The target was the bacterial UPF0125 protein YPO1103/y3077/YP_1053, and the starting design was an 87-residue minibinder with three helices. All structures and binding effects described here were computed, not measured.

Target sequence: MPDIRVEVVYALSERQYLRTVSLVVGSTVEDAIKASGLLELRPDIDLEKNKVGIYSRPVKLGDKLNDGDRVEIYRPLIADPKELRRQRAEQAKK

Starting design: SDIEDFYSILQTAIFIYSVAAQKFEKGELTEQDLKHLSGHLEYLWNFYEKKVGPEGNEVSKELKEMLKDLIKKYKKLKKEFEKRKKQ

Predicted starting complex, target first:
Amino acid sequence: MPDIRVEVVYALSERQYLRTVSLVVGSTVEDAIKASGLLELRPDIDLEKNKVGIYSRPVKLGDKLNDGDRVEIYRPLIADPKELRRQRAEQAKK
Amino acid sequence: SDIEDFYSILQTAIFIYSVAAQKFEKGELTEQDLKHLSGHLEYLWNFYEKKVGPEGNEVSKELKEMLKDLIKKYKKLKKEFEKRKKQ
């Protein structure tokens, strides 16, 4: 039976997670997130609240995956101008 | 809010760029990787113009600059990828 390989990403400003999972063809976005182990590792993830996407494009948990897709779990972030300026300065060093 | 959503997606794109840059250094970056990253940036730019820029506040201005910084990094990475491909 053919499998697909997909990535699941959850990126915080100070910590980033990238997991690769193998799933059967026909698996959903929710299947990938559950298989990634991120829900157990990060209890702050709540699929009723966190928005999800594939390559920035918003998707639904029930949407089917293709081989090579990258599921993105978006952290609800509060945007603060002082912190944004600080982050930009740090990124400029690289 | 739209600003918080934009910022969240932008943070993910920044991380994805860093993954792509690491792939490039290892010789593993593909044209598909770059296509996906450019799609990220195109989506974010359109989102900014429609939903974030009109707010006109200090946060929205900083977020625009963050996105511009990322676009510069992407263009540099793409240029280096194209050079390696032509060799």

Binder helix 1 ran along the target's strands and adjoining loops. Its F15 lay against target V9, A11, Q16 and L18, its I9 against target S56 and Y74, and its Y7 against target L77, I78, A79 and L84. Helix 2 met the target's Y55–P58 loop through H36, H40 and Y43. Helix 3 lay beside the target's C-terminal helix, forming salt bridges with R85 and R88 there.

Each mutant was compared with the parent sequence, meaning the best design up to that point.

## Mutant 1: Y7Q

Relative to the parent sequence, Y7Q was predicted to bind about the same. The helix 1 tyrosine had touched target L77, I78, A79 and L84 and hydrogen-bonded to target Q87. Glutamine kept only the L77 contact, and binder E62 lost its salt bridge to target R88. The ring's extensive contacts apparently contributed little net benefit. The mutation was not kept.

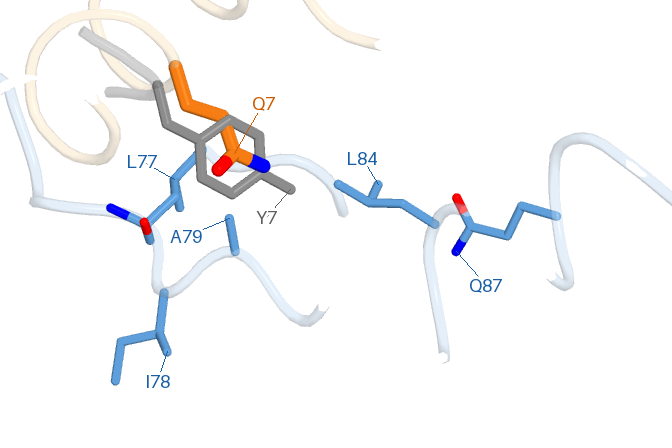
Y7Q beside target L77, I78, A79, L84 and Q87, with the old side chain gray, the new one orange and target residues blue. Throughout, dashed lines are the polar contacts of just the one model drawn; some don't hold up in repeat predictions, and the text doesn't count them.

## Mutant 2: F15L

Carrying F15L, the binder was expected to bind far worse than the parent sequence. Phenylalanine in helix 1 had covered target V9, A11, Q16 and L18, whereas the leucine mutant could not be placed reliably. Hydrophobicity alone seemed insufficient, perhaps because this strand surface needed a broad, flat ring. F15 stayed.

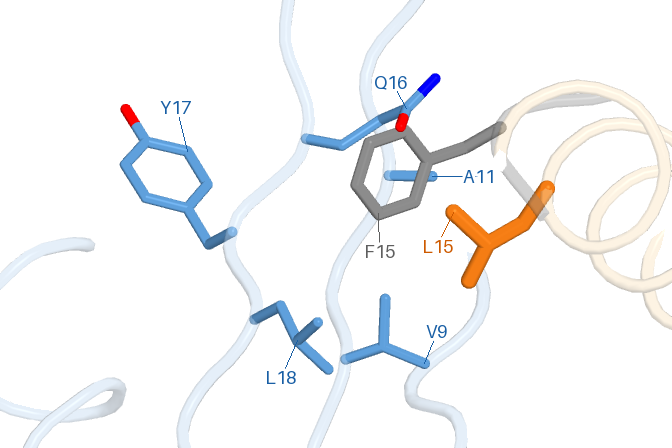
F15L with target V9, A11, Q16, Y17 and L18.

## Mutant 3: H40Q

Predicted affinity following H40Q increased greatly. Like the histidine, this helix 2 glutamine rested against target Y55 and S56 and hydrogen-bonded to target S56 and E72. Elsewhere, binder S8 gained a hydrogen bond to the backbone of target L77. A flexible amide may have met the polar partners with better geometry, but such similar contacts did not explain so large a gain. This mutant became the parent sequence.

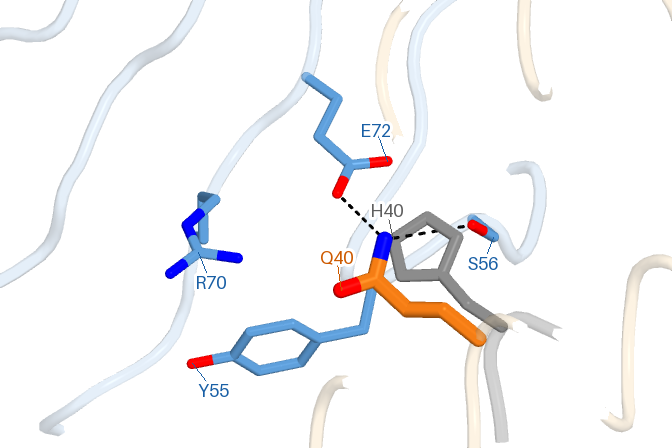
H40Q with target Y55, S56, R70 and E72.

## Mutant 4: L63N and E65D

The binder was changed by L63N and E65D, and the predicted result was a severe impairment. In helix 3, L63 had leaned on target L84 and E65 on target R88. Neither replacement held a stable contact, and binder E4 and Y7 lost packing against the target's L77–I78 stretch. Asparagine and aspartate are short and relatively poor helix formers, so either could have weakened this edge of the interface. Both were dropped.

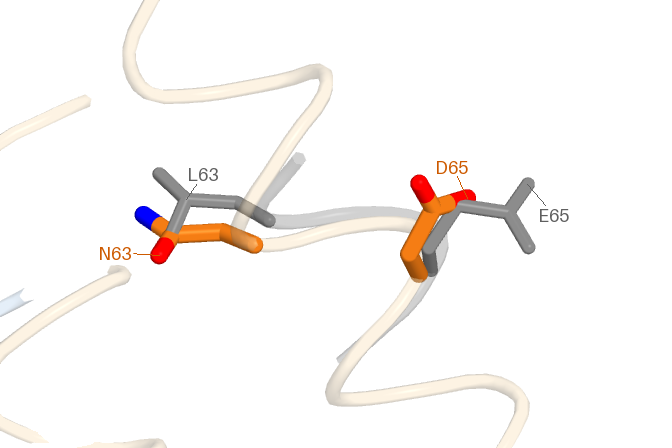
L63N and E65D, with the old binder laid onto the new pose and no target residue near enough to draw.

## Mutant 5: Y7W and I9F

The Y7W, I9F mutant showed reduced binding in the model. Tryptophan still reached target L77, A79, L84 and Q87, but lost the I78 contact and the hydrogen bond to Q87. F9 kept target Y74 but left S56. Binder E4 made new contacts with target P76 and L77, while binder S8 and Q11 lost hydrogen bonds. The extra bulk may have reseated helix 1, though neither mutation could be singled out. Neither was kept.

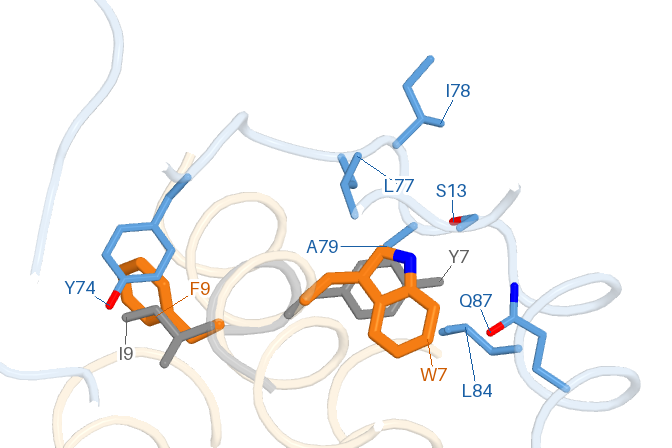
Y7W and I9F with target residues including Y74, L77, A79, L84 and Q87.

## Mutant 6: Y7D and K23R

For Y7D with K23R, the model expected binding to rise. Aspartate exchanged the tyrosine's largely hydrophobic contacts for salt bridges with target R75 and R88. At the far end of helix 1, where lysine had found no lasting partner, R23 paired with target E7. Binder S8 and Q11 left target L77, with S8 now resting against target R75, and Q11 hydrogen-bonding to it and touching target L12. Charge matching at either end plausibly helped, and the pair entered the parent sequence together.

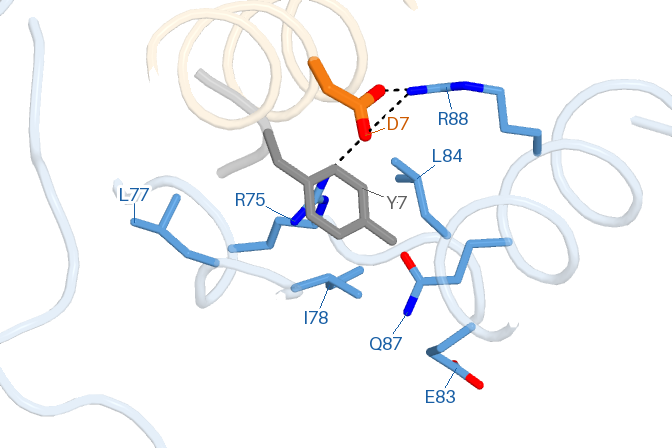
Y7D with target residues including R75, L77, L84 and R88.

## Mutant 7: V19F and Q32K

Against the parent sequence, V19F with Q32K was predicted to bind far worse. F19 in helix 1 touched target L18, as valine had, while position 32 in helix 2 had no persistent target contact before or after. The binder shifted, bringing its R23 near the similarly charged target R70 and breaking the contacts of S8 and Q11 with target R75. The larger ring may have forced this movement, but an effect of the lysine could not be excluded. Both were discarded.

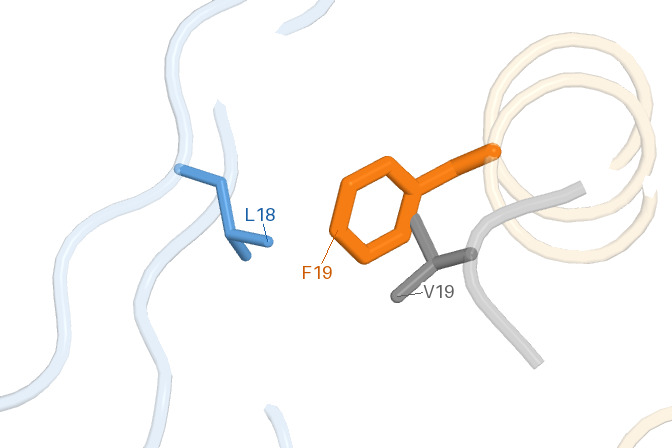
V19F beside target L18.

## Mutant 8: V19L and R23K

With V19L and R23K, the binder was expected to bind worse than the parent sequence. L19 only grazed target L18, and binder F15 lost its own contact with that residue. K23 did not maintain the salt bridge to target E7, and binder Q11 traded its hydrogen bond with target R75 for one with the backbone of target S13. Poorer fit, the missing charge pair or both could have been responsible. V19 and R23 remained.

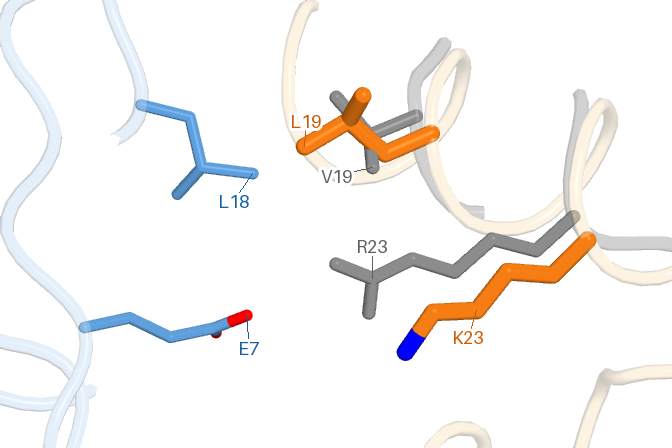
V19L and R23K with target E7 and L18.

## Mutant 9: F15R

Computed affinity following F15R fell steeply. The ring's contacts with target V9, A11, Q16 and L18 gave way to a complex with no dependable arrangement. A charged, flexible side chain was probably a poor match for this mostly nonpolar patch, and like leucine it lacked an aromatic ring. The mutation was dropped.

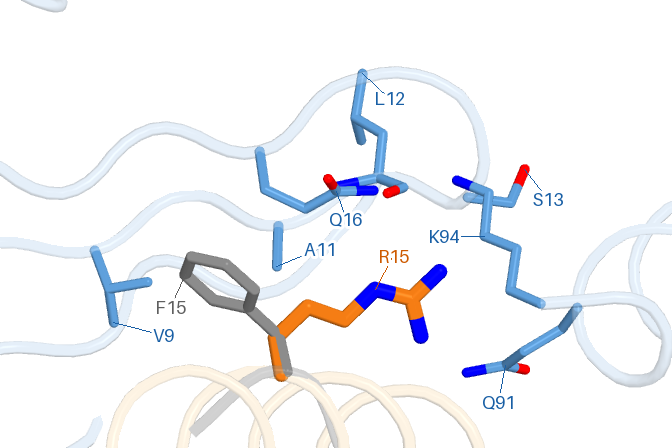
F15R laid onto the earlier design's pose, with target residues including V9, A11, L12 and Q16.

## Mutant 10: H36N

The H36N mutation had essentially no net effect on predicted binding. Asparagine in helix 2 both touched and hydrogen-bonded to target Y55, just as histidine had. A small amide therefore seemed able to do the ring's job. The parent sequence was left unchanged.

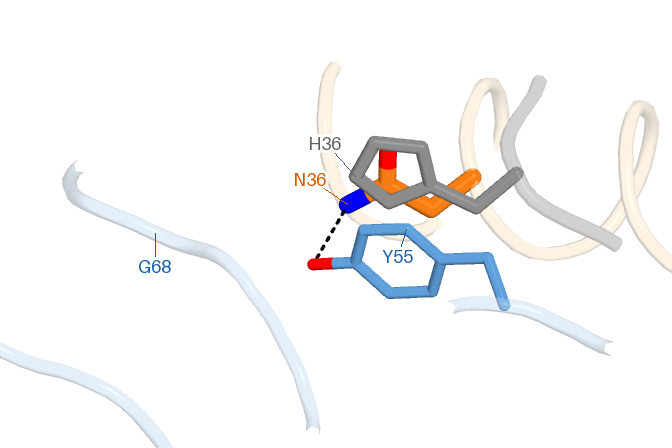
H36N with target Y55 and G68.

## Mutant 11: I9L

The I9L mutant showed sharply reduced binding in the prediction. Leucine touched the same target residues, S56 and Y74, but binder S8 moved from target R75 to Y74, and binder Q11 lost target L12. Isoleucine branches closer to the backbone than leucine, and that shape may have set how helix 1 sat. I9 was retained.

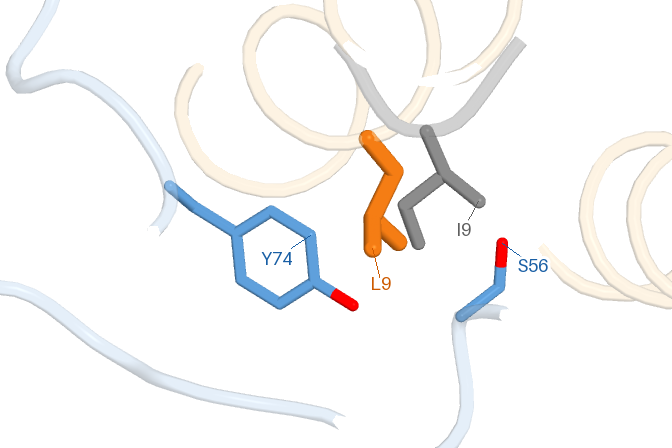
I9L with target S56 and Y74.

## Mutant 12: F15I and L63K

For F15I with L63K, the model expected binding to fall a long way. F15 had covered the target's strand patch, while L63 by then only brushed target R88. No trustworthy placement emerged for the mutant. Losing the ring was a likely cause, given F15L and F15R, though a lysine near target R88 could also have hurt. Neither mutation was carried forward.

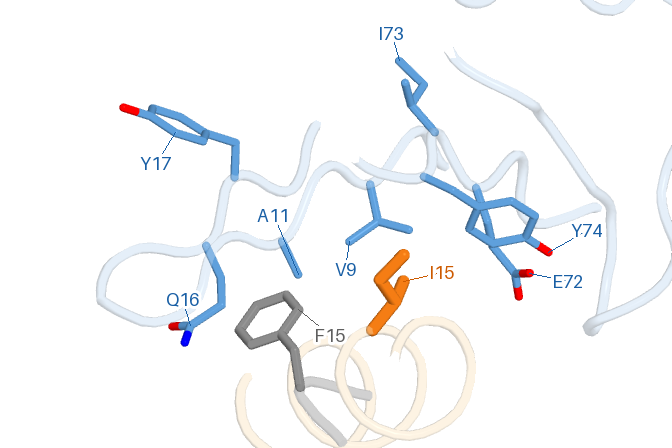
F15I with target residues including V9, A11, Q16 and Y74.

## Mutant 13: V59Y

Relative to the parent sequence, V59Y was predicted to bind worse. The helix 3 valine had made only glancing contact with target L84 and R88. Tyrosine settled against L84, but binder S8 and Q11 lost target R75, and Q11 also lost target L12. The added bulk seemed to buy a local contact at the expense of helix 1. V59 stayed.

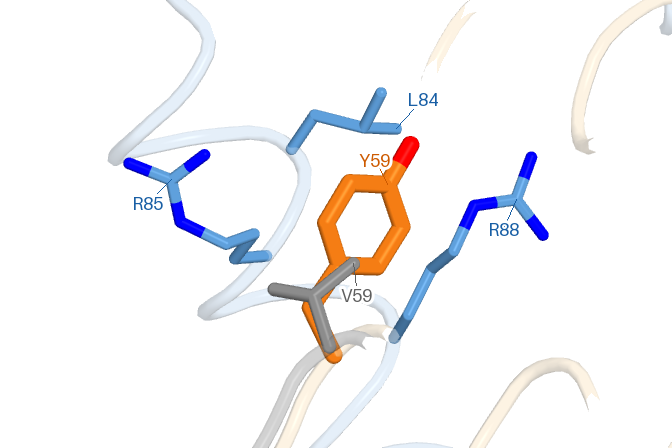
V59Y with target L84, R85 and R88.

## Mutant 14: I16A and H36N

Carrying I16A and H36N, the binder was expected to bind better than the parent sequence. I16 in helix 1 had pressed against target V9 and R70, whereas alanine scarcely reached R70. N36 preserved the interactions with target Y55. Binder D7 lost its salt bridge to target R88, Q40 lost hydrogen bonds to target S56 and R70, and R23 moved near target R70.

These changes did not explain the gain. Since H36N alone had been neutral in the same parent sequence, I16A was the likelier source, perhaps by relieving crowding. Both mutations were kept.

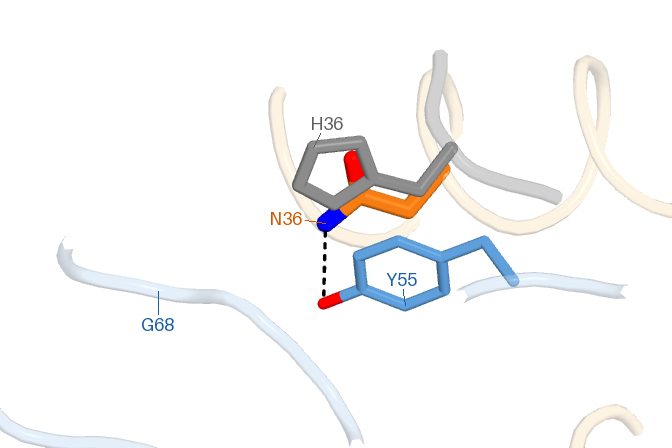
H36N beside target Y55 and G68.

## Mutant 15: V59E

Predicted affinity following V59E was roughly maintained. Valine now lay against target R88, and glutamate kept that contact while adding a salt bridge. Binder Q40 also regained a hydrogen bond to target S56. The cost of stripping water from the charges may have offset these additions. The mutation was not adopted.

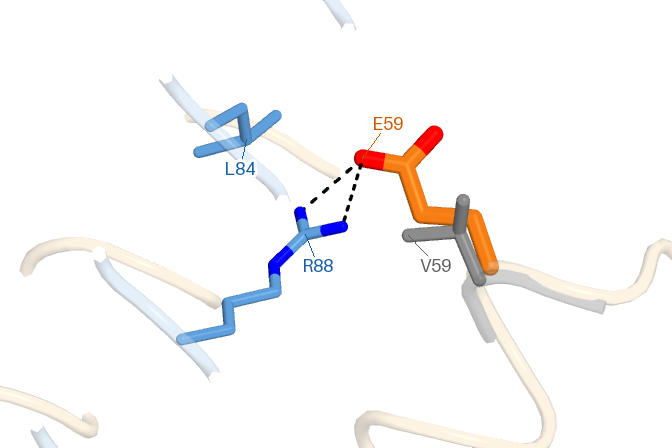
V59E with target L84 and R88.

## Mutant 16: Q40I and Y43N

The binder was changed by Q40I and Y43N, and a large predicted loss of binding followed. Isoleucine kept a contact with target S56 but lost Y55 and the hydrogen bonds to target S56 and E72. Y43 had spanned target S56, R57 and P58, while asparagine made no consistent contact. Binder S8 and Q11 also lost target R75. Either mutation could have loosened the hold of helix 2 on the loop, and both were dropped.

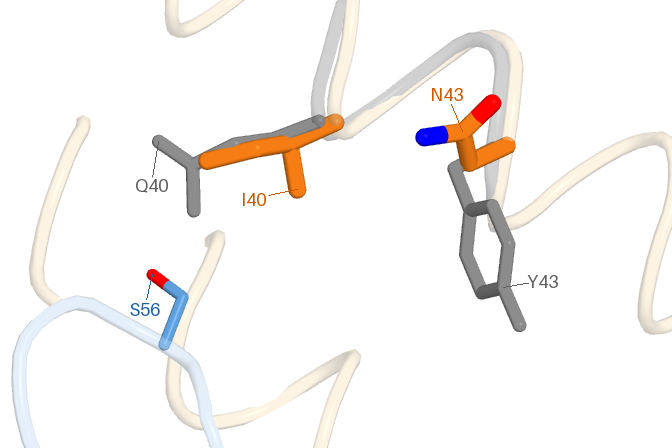
Q40I and Y43N near target S56, with the old binder laid onto the new pose.

## The final design

The best design was mutant 14, which carried Y7D, I16A, K23R, H36N and H40Q. It was predicted to bind far better than the starting design, with a confidently modelled interface.

Final sequence: SDIEDFDSILQTAIFAYSVAAQRFEKGELTEQDLKNLSGQLEYLWNFYEKKVGPEGNEVSKELKEMLKDLIKKYKKLKKEFEKRKKQ

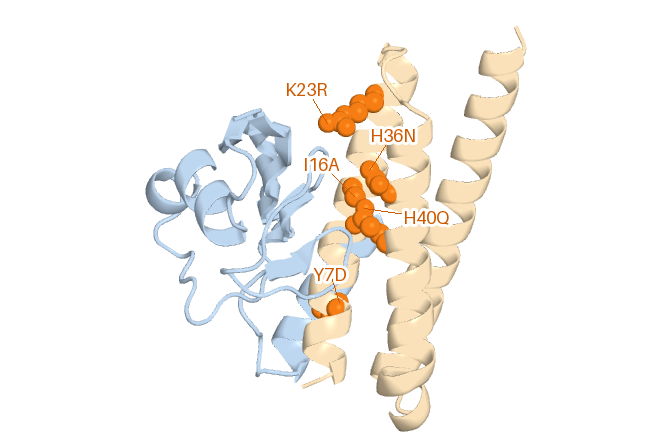
The final complex, with the target pale blue, the binder pale orange and side chains that differ from the start as orange spheres.

## What this target wants

The predictions favored a precisely fitted helix 1, with phenylalanine at binder position 15 over target V9, A11, Q16 and L18, and isoleucine at 9 against target S56 and Y74. They also favored keeping valine at 19 and, more tentatively, using alanine at 16. Aspartate at 7 and arginine at 23, favored as a pair, matched target R75 and E7.

On helix 2, the preferred arrangement was glutamine at 40, hydrogen-bonding to target S56 and E72, with tyrosine at 43 along the loop. Histidine or asparagine at 36 served target Y55 about equally well. On helix 3, valine or glutamate at 59 suited target R88, and both mutants that put a polar residue at 63 fared poorly, though each carried another mutation.

The predictions argued against replacing the F15 ring, reshaping I9, or adding aromatic bulk at 59 and possibly 19. Several weaker mutants also pulled binder S8 or Q11 away from target R75, so a new local contact was best judged by what it disturbed elsewhere.